Researcher: The binder covers an exposed strand edge, and the surface beside it, on a PAS fold-3 domain-containing protein from Actinomycetota.

The target sequence is: MSYFDIDLYEPVENRIQAFWKKFPDGRIITDLQRTERTDGRVEWVCRTEAFTNREDGRPQATGFATEIEGSSVINRANASENCETSSIGRCLANLGFAAKGKRPSREEMEKVARANQNNRNKAPKRNLAEGDLERLLEGLSACNSLADLNAWSGKAATFAIPDEKRLELFSIFKVQRETLTHSQSKISEVA

The starting minibinder, 63 residues long, is: MSRFKARQMMQEIKLLASIAGSNKEASQKIVDLFEENRKELKDASVTLSEDGKTWTVRIVAEN

This is the structural model for those sequences.
Amino acid sequence: MSYFDIDLYEPVENRIQAFWKKFPDGRIITDLQRTERTDGRVEWVCRTEAFTNREDGRPQATGFATEIEGSSVINRANASENCETSSIGRCLANLGFAAKGKRPSREEMEKVARANQNNRNKAPKRNLAEGDLERLLEGLSACNSLADLNAWSGKAATFAIPDEKRLELFSIFKVQRETLTHSQSKISEVA
Amino acid sequence: MSRFKARQMMQEIKLLASIAGSNKEASQKIVDLFEENRKELKDASVTLSEDGKTWTVRIVAEN
């Protein structure tokens, strides 16, 4: 998934609020563990249990998450919070608190975006053969849906494209995304 | 309320665990300190494994 709109994904806090609204007598238990591994890295593990009634002896849903603190100082400050948030979000999604078609939380999609960016930076790109650029330009221009646009954008991202041509592709992508966003919402009747 | 207190407590535990490292005696003193102040943390508990390497924070949230 080379591109997605993070703002379409629901924050975990919204799931928490919906849970309390539906189950005011519920209970949420989080067990967050910090372990120092033998190699010196710090691992966080979180288990969340959600009870629709606090008098129940067993949870109605569970969720798990793990995070390993990275070597970067910037990432160390957020690993425990990210772990807890992911665990709660997964638990409440398993209990049914997730928007249709948007099961991952916004916070989880932020992780995916970071991972995809890192993978692009590491993967070797293909050289453009004669005609490849013209096919990319035509493909982007001829798209009839956002899914098609995203597929062509992903294909373009696998090529080593000169800067001037990259700007040209981006200009077409931007226009097509705006056009298809308006058309797609009208056609699909998405609520 | 419990979510805010859990975040504050986790920040404190992260700092104190970094200071204590793998020192079991120092880690146990930190756990004991949290248990002595339990009235402000009544919906939360902290435990340390016997080898001193794993901290577990348990938060119970009820509306």
């Amino acid at each position: 998934m080379s591109y997605f709109d993070i703002d379409l994904y629901e924050p975990v806090e919204n799931r928490i609020q919906a849970f309390w609204k539906k189950f005011p007598d519920g209970r949420i238990i989080t067990d967050l563990q910090r372990t120092e591994r033998t190699d010196g890295r710090v691992e966080w593990v979180c288990r969340t249990e959600a009870f629709t009634n606090r008098e129940d002896g067993r949870p109605q849903a569970t969720g798990f998450a793990t995070e390993i603190e990275g070597s970067s100082v910037i990432n160390r400050a957020n690993a425990s919070e990210n772990c807890e948030t992911s665990s709660i979000g997964r638990c409440l999604a398993n209990l049914g608190f997730a928007a249709k078609g948007k099961r991952p939380s916004r916070e989880e999609m932020e992780k995916v975006a970071r991972a995809n960016q890192n993978n692009r930076n590491k993967a070797p790109k293909r050289n453009l053969a004669e005609g490849d650029l013209e096919r990319l330009l035509e493909g982007l221009s001829a798209c009839n849906s956002l899914a098609d646009l995203n597929a062509w954008s992903g294909k373009a991202a696998t090529f080593a494209i000169p800067d001037e041509k990259r700007l040209e592709l981006f200009s077409i992508f931007k226009v097509q995304r705006e056009t298809l966003t308006h058309s797609q919402s009208k056609i699909s009747e998405v609520a | 309320m419990s979510r805010f207190k859990a975040r504050q407590m986790m920040q404190e535990i992260k700092l104190l665990a970094s200071i204590a490292g793998s020192n079991k005696e120092a880690s146990q003193k930190i756990v004991d300190l949290f248990e002595e102040n339990r009235k402000e943390l009544k919906d939360a508990s902290v435990t340390l494994s016997e080898d001193g390497k794993t901290w577990t924070v348990r938060i119970v949230a009820e509306n």

What holds them together?

Modeller: Every structure and binding effect here is computed, not measured. The binder's second strand pairs with the target's edge: binder W55, V57, I59 and A61 form backbone hydrogen bonds with target R34, L32, T30 and I28, respectively. Salt bridges join binder R58 to target D31, and binder E62 to target R27 and R54.

Researcher: Tell me whether T54Y, in that second strand, affects binding.

Modeller: It seems to: predicted binding weakens. Binder T54 rests against target Q33 and hydrogen-bonds to target T35, whereas the tyrosine mutant cannot be placed reliably. A bulky ring may be unable to replace that short-range bond, but without a dependable structure this is conjecture.

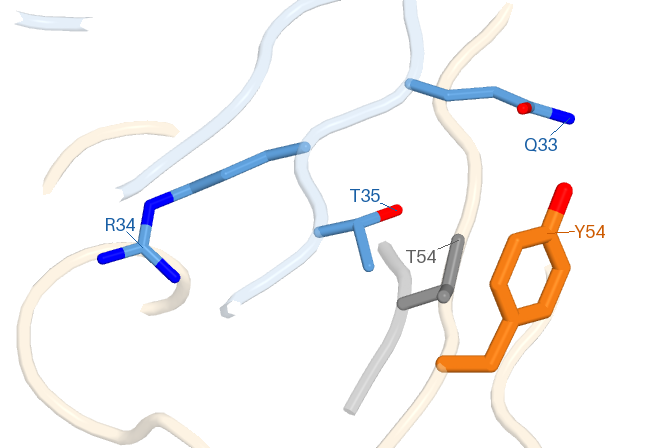
T54Y laid onto the earlier pose, with the old side chain gray, the new one orange, and target Q33, R34 and T35 blue. Throughout, dashed lines are the polar contacts of just the one model drawn; the description keeps to bonds found in a majority of the models.

Researcher: Pick the word for binding with T54N at the same position: stronger or weaker?

Modeller: Weaker, in the prediction. Asparagine touches target T35 but loses the hydrogen bond and the contact with target Q33. The binder shifts, and its K53 loses a backbone bond to target E36. Both replacements suggest that threonine's compact, strand-favoring shape and hydroxyl suit this spot, so T54 stays.

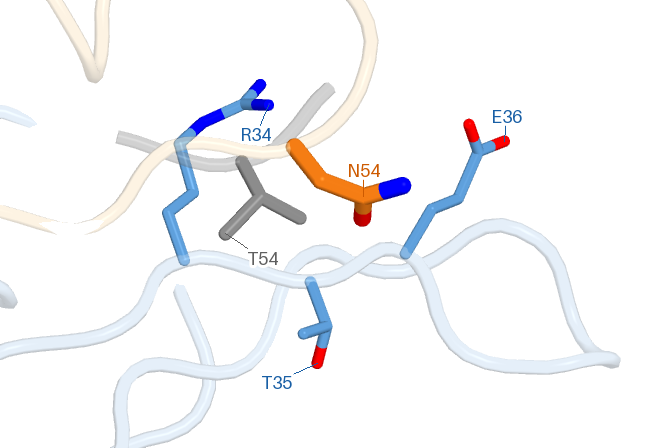
T54N near target R34, T35 and E36, with the old binder laid onto the new pose.

Researcher: Might V57S, further along the strand, be expected to bind more poorly?

Modeller: No; predicted binding is similar. Serine keeps valine's backbone bond to target L32, which needs no particular side chain. The pose shifts and adds contacts, including binder E12 with target R177 and binder L16 with target F173, without a net benefit. The baseline keeps valine.

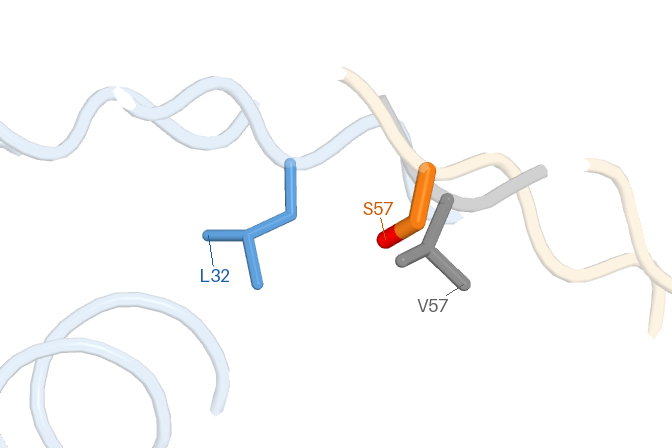
V57S beside target L32, with the old binder laid onto the new pose.

Researcher: For W55I, in the same strand, which way does binding move, if at all?

Modeller: Upward: modelled binding improves. Like tryptophan, isoleucine lies against target R34 and bonds to its backbone. As the binder shifts, its E12 forms a salt bridge with target R177 and its L16 meets target F173, although its K53 loses the bond to target E36. Isoleucine's preference for strands may help, as may the new contacts. W55I joins the baseline.

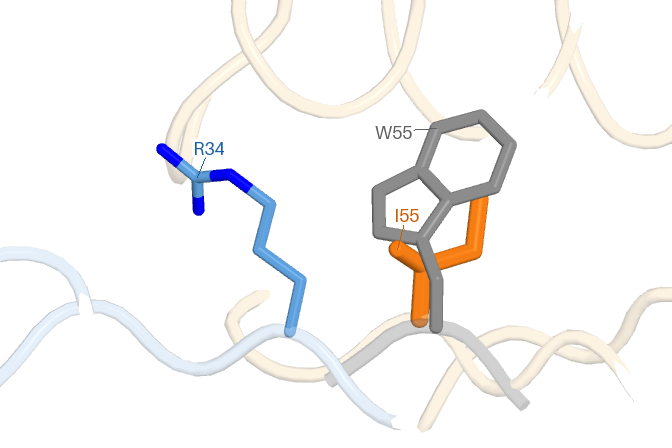
W55I beside target R34, with the old binder laid onto the new pose.

Researcher: Does N63I, at the binder's C-terminus, affect binding?

Modeller: It doesn't appear to in the prediction. Asparagine touches target W20 and P24. In a different pose, isoleucine instead nestles against target I28 and I88 and makes a backbone bond with I28. One set of contacts may simply offset the other, and the mutation is not kept.

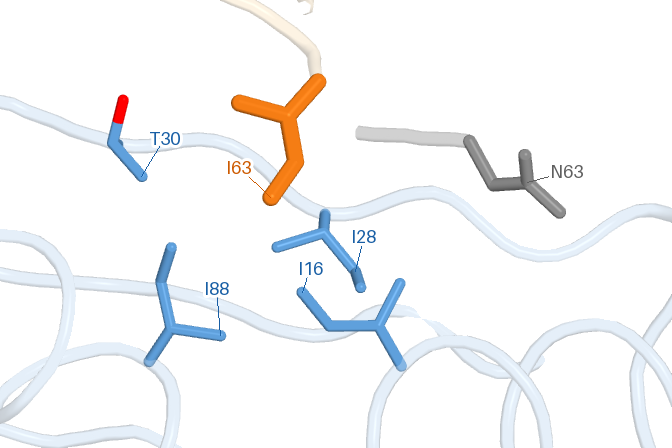
N63I among target I16, I28, T30 and I88, with the old binder laid onto the new pose.

Researcher: Is binding stronger or weaker with Q28E, in the binder's second helix?

Modeller: Stronger, as computed. Neither residue makes a lasting target contact, so nothing local explains it. In the shifted pose, binder R7 forms salt bridges with target E13 and E84, and binder R3 meets target W20, while binder L16 leaves target F170 and F173. The added charge may indirectly favor this seating of the first helix. Q28E is carried forward.

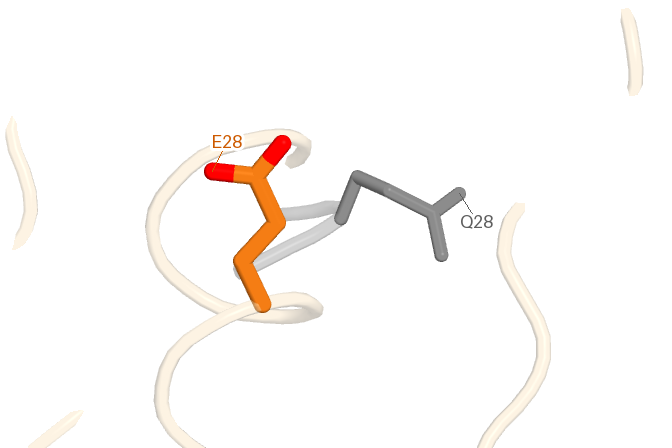
Q28E, with no target residue close enough to be drawn.

Researcher: Might Q11E, in the first helix, bind more poorly?

Modeller: Yes, poorer binding is expected. Glutamine only grazes target Y9 and E81, and glutamate holds no steady contact. The binder moves, bringing its L16 back to target F170 and F173, but its R3 leaves target W20 and its R7 loses the bridge to target E13. Repulsion from the acidic patch around target E81 is a plausible cause. Q11 stays.

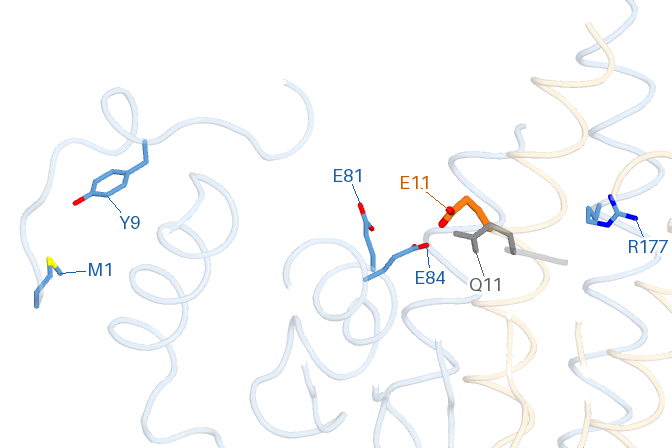
Q11E with target M1, Y9, E81, E84 and R177.

Researcher: For E62M, in the binder's tail, indicate the direction of any change.

Modeller: No change is predicted either way. Methionine lies against target R27 and R54, as glutamate does, but cannot form the salt bridges. Binder N63 also loses its hydrogen bond to target P24. Perhaps those bridges add little beyond the packing, since water competes for charged groups. The baseline retains E62.

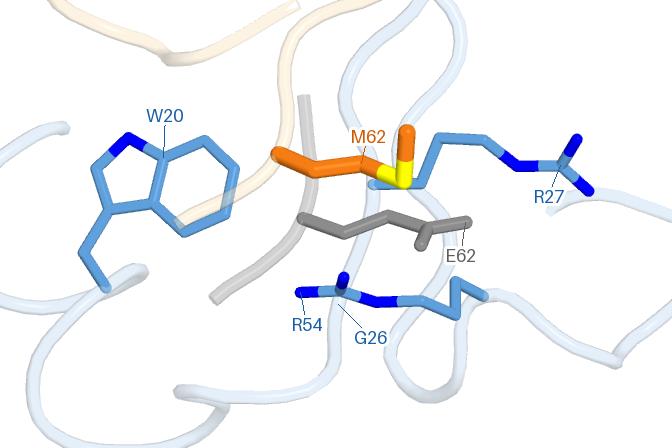
E62M with target W20, G26, R27 and R54.

Researcher: Tell me whether A44G, in a binder loop, makes a difference.

Modeller: It seems to: predicted binding improves. Neither alanine nor glycine steadily touches the target, but the pose adjusts so that binder R7 reaches target I16 and binder N23 hydrogen-bonds to target E36. Glycine permits backbone angles that alanine disfavors, which might let the binder settle better. A44G enters the baseline.

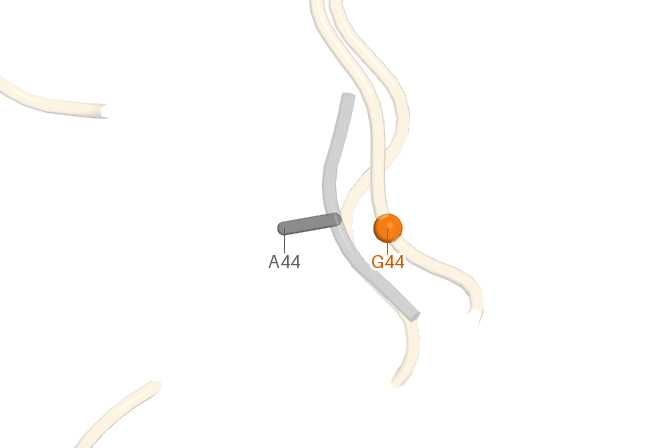
A44G, with no target residue near enough to show.

Researcher: Stronger or weaker for A61K, at the end of the second strand?

Modeller: Far weaker, by prediction. Lysine preserves alanine's contact with target W20 and backbone bond to target I28, and even adds packing against I28 and a salt bridge to target E84. Yet the binder shifts: despite gains elsewhere, its R3 loses target W20, and its R7 loses target E13 and I16. The long side chain probably displaces the first helix, so alanine remains.

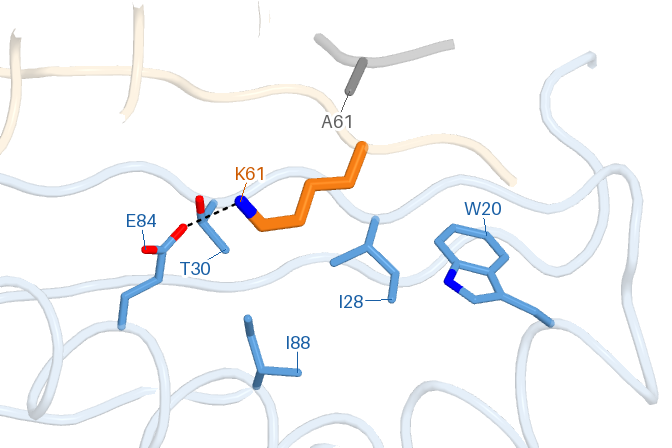
A61K among target W20, I28, T30, E84 and I88, with the old binder laid onto the new pose.

Researcher: Back in the first helix, might Q11S be expected to bind more poorly?

Modeller: Yes, that is the prediction. Glutamine brushes target E13 and E81, while serine just skims target N150. Binder E12 gains a bridge to target R177, but binder K14 loses its packing against target E81, and binder N23 its bond to target E36. Serine is neutral, so repulsion cannot explain both mutants here. Glutamine's length and lack of charge may both matter, and it stays.

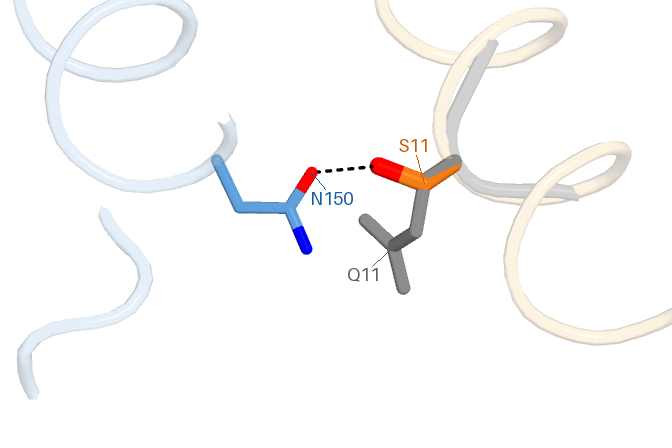
Q11S near target N150, with the old binder laid onto the new pose.

Researcher: Which direction, if any, does binding take with N23E, in the loop after that helix?

Modeller: Downward: computed binding deteriorates sharply. Asparagine hydrogen-bonds to target R34 and E36. Glutamate makes a salt bridge with R34 but sits against E36 without bonding, and binder M10 loses contact with target T30 and E84. An amide can both donate and accept hydrogen bonds, which likely suits this mixed-charge site better than an acid. N23 is retained.

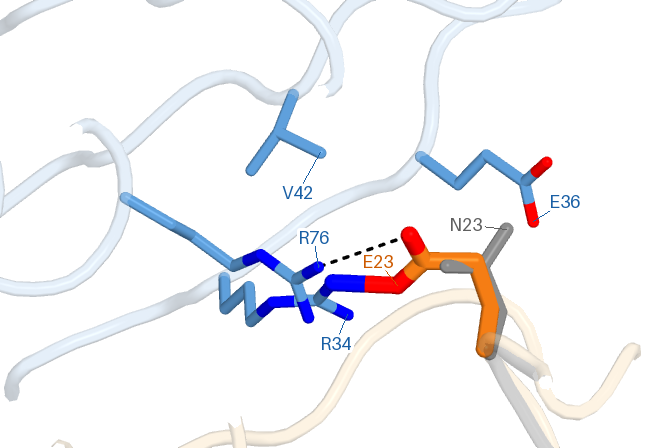
N23E with target R34, E36, V42 and R76, with the old binder laid onto the new pose.

Researcher: Does I55L, back in the second strand, alter binding?

Modeller: It doesn't appear to, as modelled. Leucine keeps the backbone bond to target R34 and adds side-chain contact there. The shift gives binder E12 a bridge to target R177 but costs binder N23 its bond to target R34, among other trades. Since leucine does about as well, isoleucine's edge over tryptophan may reflect size more than strand preference. I55 stays.

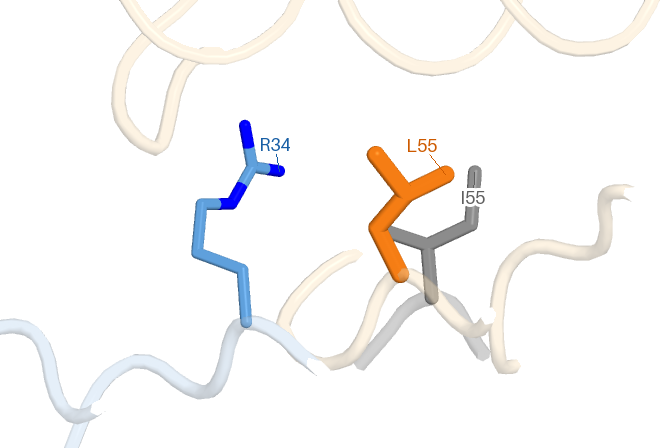
I55L beside target R34, with the old binder laid onto the new pose.

Researcher: Pick the word for K14L, in the first helix: stronger or weaker?

Modeller: Much weaker, in the prediction. Lysine lies along target S80 and E81 and forms salt bridges with target E81 and E84. Leucine touches target L32, W44 and S80 but cannot pair with the acids. Binder M10 also leaves target L32, and binder N23 loses its bond to target E36. Hydrophobic contact apparently cannot replace the charge, so K14 is kept.

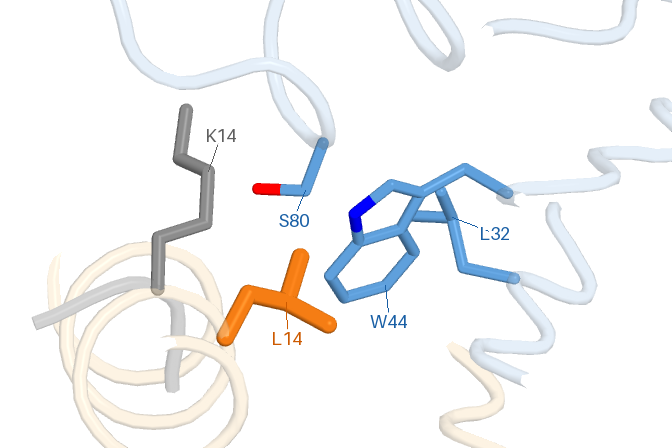
K14L among target L32, W44 and S80, with the old binder laid onto the new pose.

Researcher: Might G21K, in the loop between the binder's helices, bind more poorly?

Modeller: No; similar binding is expected. Neither glycine nor lysine has a persistent target contact, so the added side chain probably points into solvent. The baseline is unchanged.

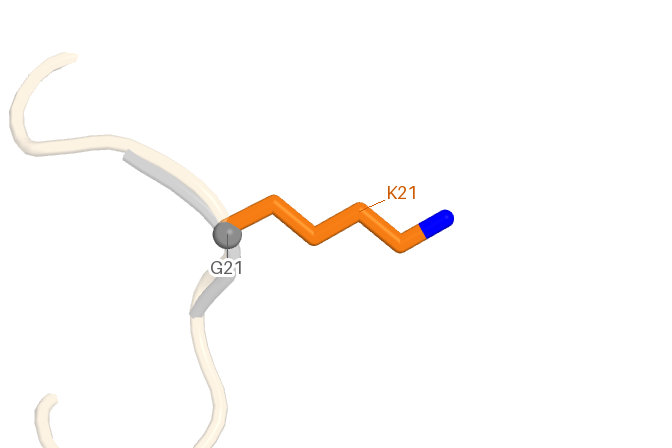
G21K, with the old binder laid onto the new pose and no target residue close enough to draw.

Researcher: Which design comes out best overall?

Modeller: The one carrying W55I, Q28E and A44G. It is predicted to bind far better than the start, with a confidently modelled interface.

Its sequence is: MSRFKARQMMQEIKLLASIAGSNKEASEKIVDLFEENRKELKDGSVTLSEDGKTITVRIVAEN

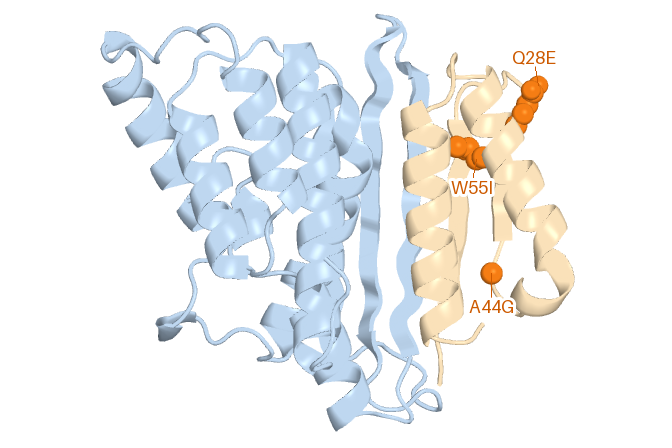
The whole final complex, with the target pale blue, the binder pale orange, and side chains that differ from the start as orange spheres.

Researcher: What does this target want from a binder?

Modeller: The predictions favor a strand paired with the target's backbone from I28 to E36. On that binder strand, they prefer threonine at 54, a medium aliphatic residue at 55 and small alanine at 61. Beside it, they favor a helix offering positive charge: binder R7 and K14 meet the acidic patch of target E13, E81 and E84, while binder R3 covers target W20 and binder M10 rests on target T30 and L32. Binder position 23 suits a neutral amide that bonds to target R34 and E36.

Binder E28, G44 and Q11 are favored despite little or no direct contact, while positions 21, 57, 62 and 63 tolerate the replacements tried. The predictions argue against tyrosine or asparagine at binder position 54 and glutamate or serine at 11, and most strongly against lysine at 61, glutamate at 23 and trading the charge at 14 for leucine.